# Design review: a minibinder against 2,4-dihydroxyhept-2-ene-1,7-dioic acid aldolase

The target was 2,4-dihydroxyhept-2-ene-1,7-dioic acid aldolase from Alphaproteobacteria.

Target sequence: MKISESRVETQNAGRYLAQLCKHFAHKLPVELDDTVGSIAFSIGICRLEAQPAALLMRCESPDAAALDQLQTVIADHVARFGWREAPEIVWRSR

Starting binder: SEEIRREVREFYNRFANKEGLNSSQKIELFRRFAEKVRARGESEEFLDDLPDIFFDVVEEMQQQ

The two are predicted to dock like this:
Amino acid sequence: MKISESRVETQNAGRYLAQLCKHFAHKLPVELDDTVGSIAFSIGICRLEAQPAALLMRCESPDAAALDQLQTVIADHVARFGWREAPEIVWRSR
Amino acid sequence: SEEIRREVREFYNRFANKEGLNSSQKIELFRRFAEKVRARGESEEFLDDLPDIFFDVVEEMQQQ
Repeated sequence: MKISESRVETQNAGRYLAQLCKHFAHKLPVELDDTVGSIAFSIGICRLEAQPAALLMRCESPDAAALDQLQTVIADHVARFGWREAPEIVWRSR
Repeated sequence: SEEIRREVREFYNRFANKEGLNSSQKIELFRRFAEKVRARGESEEFLDDLPDIFFDVVEEMQQQ
């Protein structure tokens, strides 16, 4: 299992969590409970938590290629929803 | 909601080439569209919904 995490500094974490979950719930299994959510992809799972000043993201995939794909999908969607502030997204391997 | 979706289609058709747009190009096109809508004085709630509307429409058009 390969894991990466990102802490996105933003005042809009709650909105991004809701938007990501709403967007993917259309096609994929999604859990959203208050400030914590998860999105189950065929290539792995993305777990999210909205804090007042950050969106925490954790991607878990069976291999490095799948993890890279999952990171890219999540980052692209955060960039779409965060178009006004253009938040910086940096991934760290665990 | 149908009116804004029509606007997205018209906007996409003005800028997309025959091969469609890659991910980076779609985000850039979205920013241009969103700024035009924002300039009209739409609510923040409406602006929050724009990414989903825009990308849903663009994805539909590129699949056809």

All structures and effects on binding described here were computed, not measured.

## Trial 1: N17D

Swapping N17D in a binder loop made predicted binding stronger, and this variant became the parent, the design on which further swaps were made. Neither residue kept a steady contact with the target, so the contacts did not explain the gain.

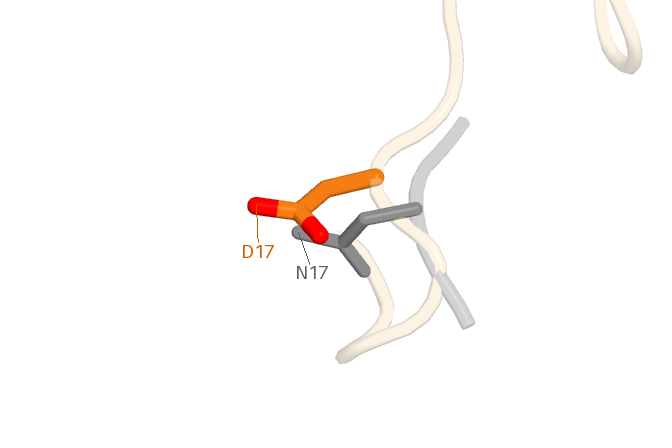
N17D, with the old binder laid onto the new pose, the old side chain gray and the new one orange; target residues, blue in other close-ups, are too distant to appear. The close-ups each come from a single predicted structure, whose polar contacts are dashed; the description keeps to bonds found in a majority of the models.

## Trial 2: D48H

With D48H in helix 3, predicted binding was weaker. The aspartate had formed salt bridges with target R15 and R84. Histidine kept the backbone hydrogen bond to target Q19 and lay against R15, hydrogen bonding to it, but made no salt bridge. A mostly neutral ring probably suited these arginines less well than a carboxylate.

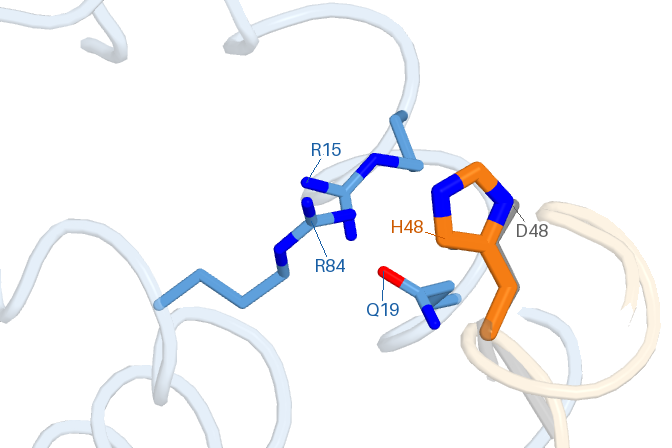
D48H with target R15, Q19 and R84.

## Trial 3: E44K

The helix 3 swap E44K left predicted binding far weaker. A salt bridge to target R84 gave way to simple packing, and the hydrogen bonds from binder S23 to target D76 and binder D52 to target H23 disappeared. Placing a positive charge beside the arginine likely unsettled the wider interface.

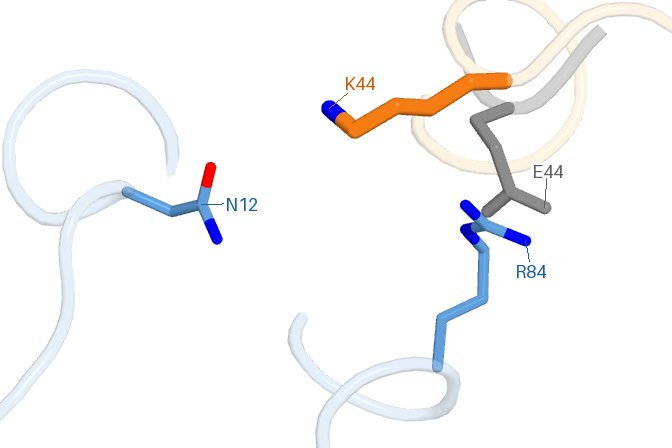
E44K with target N12 and R84, the old binder laid onto the new pose.

## Trial 4: S23E

S23E, in helix 2, gave stronger predicted binding and joined N17D in the parent. Serine had hydrogen bonded to target D76. Glutamate rested against that residue and reached target R80 to form a salt bridge, which apparently outweighed the cost of bringing the acids together.

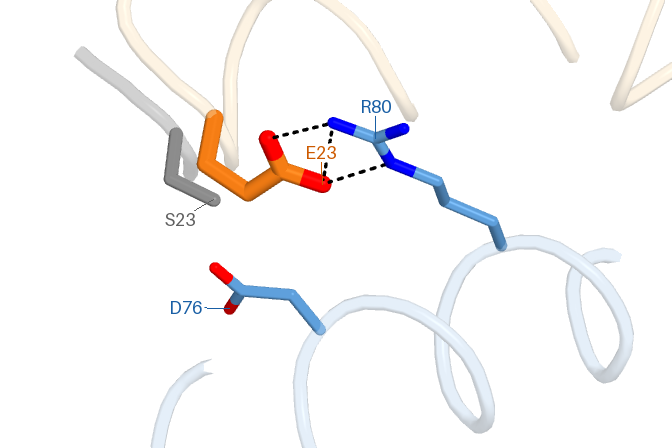
S23E with target D76 and R80.

## Trial 5: R38Y

After the helix 2 swap R38Y, predicted binding was weaker than the parent's. The arginine had sat near the like charge of target R84, which tyrosine only grazed. Removing a repulsion might have been expected to help, so the contacts left this loss unexplained.

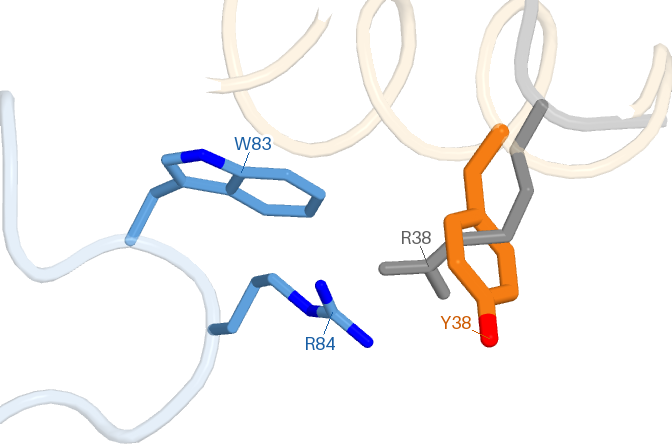
R38Y with target W83 and R84.

## Trial 6: E35V, E44Y and L47D

Combining E35V in helix 2 with E44Y and L47D in helix 3 made predicted binding far weaker, and the variant could not be placed reliably on the target. In the parent, E44 had paired with target R84, while E35 and L47 had brushed target W83. Losing the salt bridge or putting a charge near the indole ring may have hurt, but no swap could be singled out.

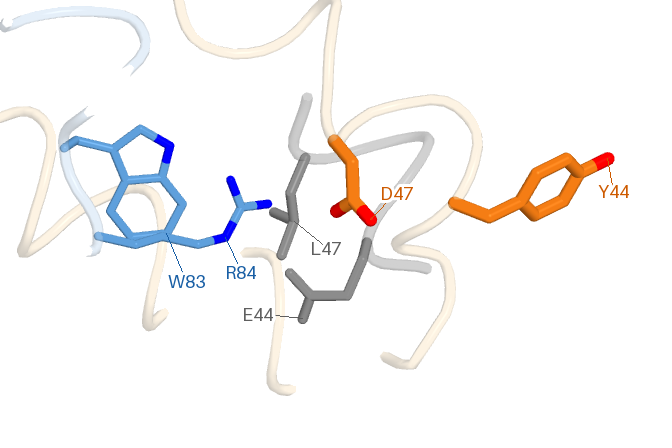
L47D and E44Y with target W83 and R84, the variant laid onto the parent's pose.

## Trial 7: F55L

F55L in helix 3 also produced far weaker predicted binding. Phenylalanine had lain against target R80. Leucine touched target H23 and F81 as well as R80, while binder E23 lost contact with target D76. A flat aromatic face may have supported the arginine in a way that a branched side chain could not.

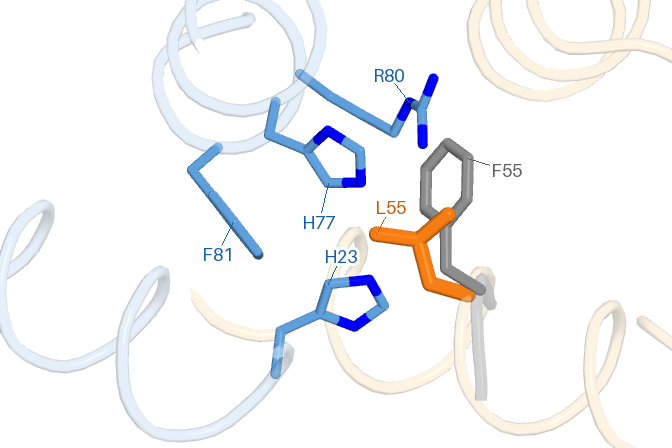
F55L with target H23, H77, R80 and F81, the old binder laid onto the new pose.

## Trial 8: I27D, F30L and D52E

When I27D and F30L in helix 2 accompanied D52E in helix 3, predicted binding was far weaker. Binder positions 27 and 30 lost their hold on target A79 and W83, respectively. Position 52 traded target H23 and F81 for a salt bridge with target K22. The pose shifted, and binder E23 parted from target R80. Lost hydrophobic packing plausibly contributed, though the swaps were not tested separately.

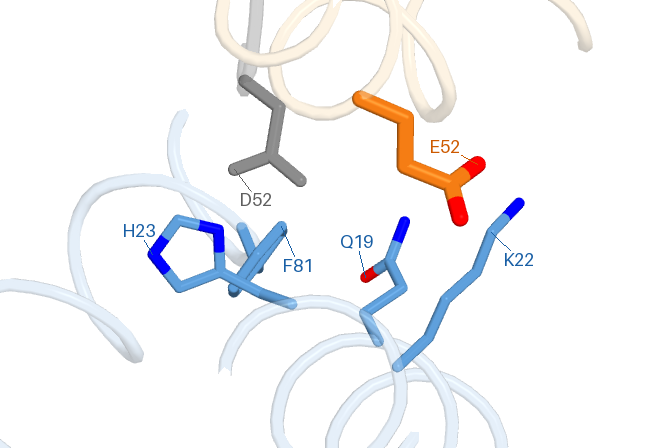
D52E with target Q19, K22, H23 and F81.

## Trial 9: D48N

The helix 3 swap D48N resulted in far weaker predicted binding. Asparagine still touched target R15 and hydrogen bonded to target Q19 and R84, but the salt bridges were gone. Because it is nearly the same shape as aspartate, this pointed to charge as the important feature, consistent with D48H.

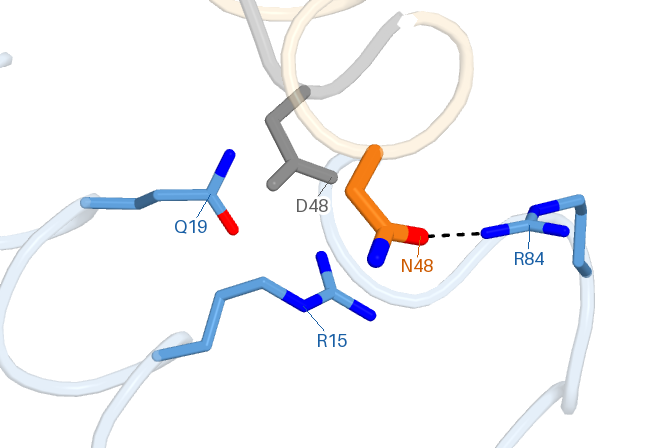
D48N with target R15, Q19 and R84.

## Trial 10: D52S

D52S, one turn along helix 3, made predicted binding far weaker too. Aspartate had hydrogen bonded to target H23 and nestled against both H23 and F81. Serine bonded to target Q19 instead, and was perhaps too short to engage those rings.

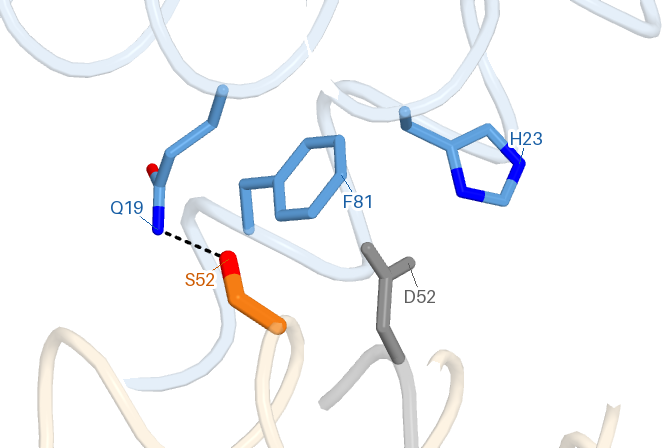
D52S with target Q19, H23 and F81.

## Trial 11: I27L, F30L and L47V

With I27L and F30L in helix 2 and L47V in helix 3, predicted binding fell far below the parent's. Binder position 27 still met target A79, position 30 still met target W83, and V47 touched W83 more fully than leucine had. The contacts offered no clear cause, although side-chain shape may have mattered beyond hydrophobicity.

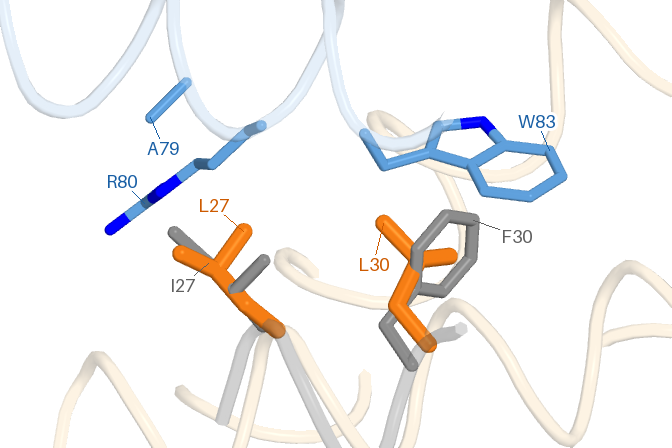
I27L and F30L with target A79, R80 and W83.

## Trial 12: E23Q

Neutralizing the helix 2 glutamate through E23Q gave far weaker predicted binding. Its salt bridge with target R80 became a hydrogen bond. Binder I27 also left target A79, and binder R31 lost its hydrogen bond to the backbone of target W83. The charge pair may have helped seat this helix.

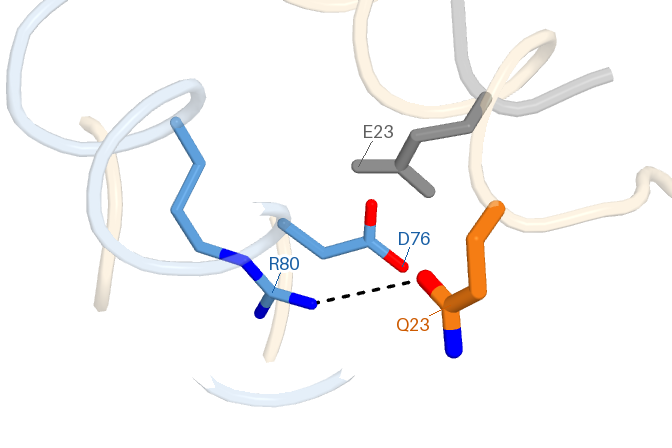
E23Q with target D76 and R80.

## Trial 13: E23N

E23N put a shorter amide at the same site, and predicted binding was weaker than the parent's. Asparagine only skimmed target D76 and made no salt bridge with target R80, which likely accounted for the loss. Why it cost less than glutamine was unclear.

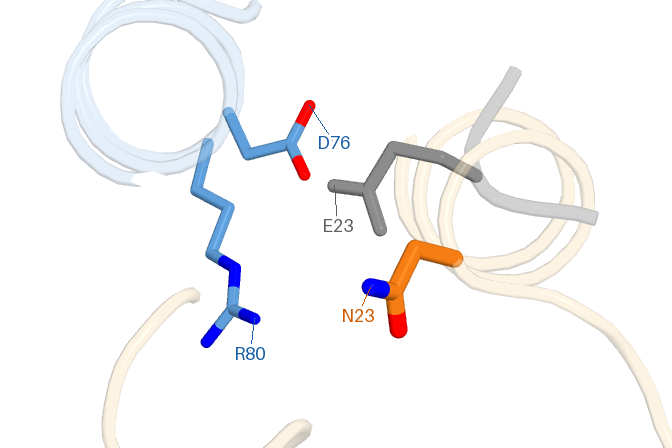
E23N with target D76 and R80.

## Trial 14: E35W, D48Y and D52R

Together, E35W in helix 2 and D48Y and D52R in helix 3 weakened predicted binding. Binder W35 settled against target W83 and R84, and Y48 against target R15 and Q19, but R52 found no steady partner. The salt bridges of binder D48 vanished, as did the one between binder E59 and target R80. New aromatic packing may explain why the loss was milder than with D48N or D52S.

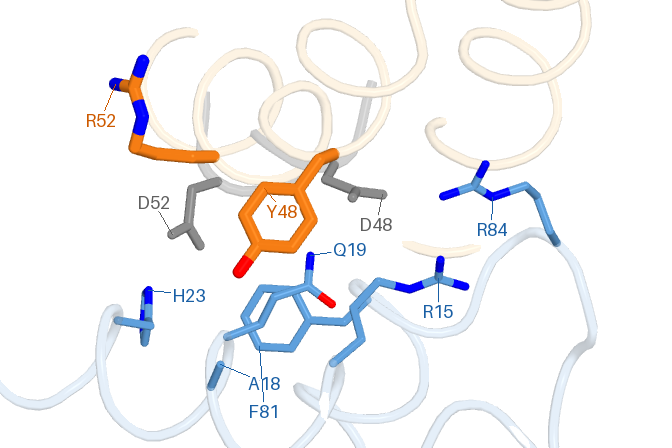
D48Y and D52R with target R15, A18, Q19, H23, F81 and R84.

## Trial 15: E23A

Trimming the helix 2 side chain with E23A led to weaker predicted binding. Alanine scarcely reached target D76 and could not pair with target R80. As with the lone amide swaps, the missing salt bridge was a likely cause.

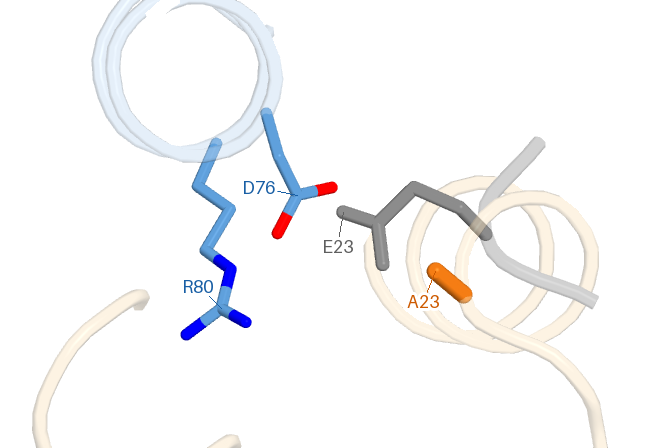
E23A with target D76 and R80.

## Trial 16: E23N, V37L and P51V

E23N and V37L in helix 2, combined with P51V in helix 3, made predicted binding stronger, and all were kept. Binder N23 now lay against target D76 and hydrogen bonded to its backbone and to target R80. Binder V51 touched target R80 and F81, where proline had met only F81, while L37 made no steady target contact. Binder I27, L47 and D48 gained contacts with target W83, though D48 lost its backbone bond to target Q19.

Since E23N alone had weakened predicted binding, the gain appeared to depend on V37L, P51V or both, perhaps through a change in how the helices sat.

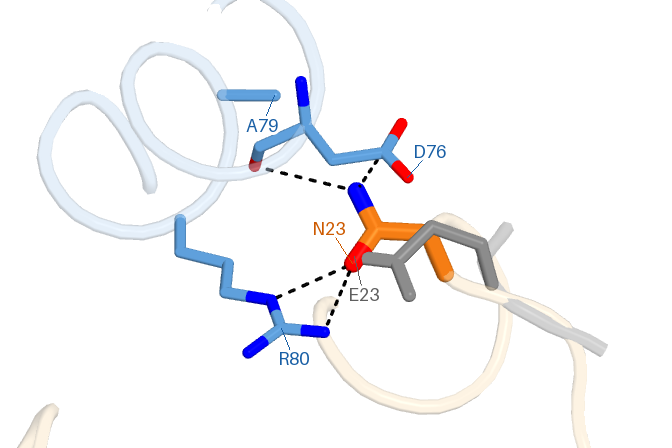
E23N with target D76, A79 and R80.

## The resulting design

The best design came from trial 16 and carried N17D, S23N, V37L and P51V relative to the start. Its predicted binding was far stronger than the starting binder's, and its interface was modelled with confidence.

Final binder: SEEIRREVREFYNRFADKEGLNNSQKIELFRRFAEKLRARGESEEFLDDLVDIFFDVVEEMQQQ

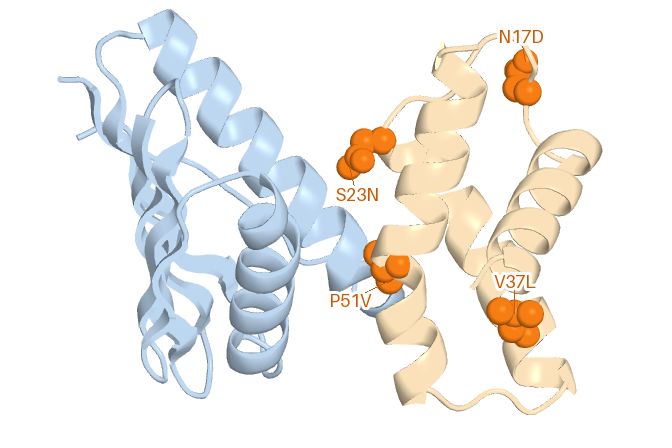
The final complex, with the target pale blue, the binder pale orange and the side chains that differ from the start as orange spheres.

## What this target wants from a binder

The predictions favored acidic side chains facing the target's arginines: binder E44 against R84, and binder D48 against R15 and R84. Binder E59 paired with target R80 but was never varied. They also favored aspartate at binder position 52, beside target H23 and F81, and phenylalanine at 55, against target R80. Binder I27, F30 and L47 supplied hydrophobic cover for target W83, although they were only changed in groups.

At binder position 23, the preference depended on context. Glutamate did best among single swaps, while asparagine served well alongside L37 and V51, and in both cases the side chain engaged target R80. The predictions argued against reversing the charge at binder position 44, neutralizing 48, shortening 52, or making the R38Y or F55L swaps. Even conservative swaps could leave predicted binding far weaker.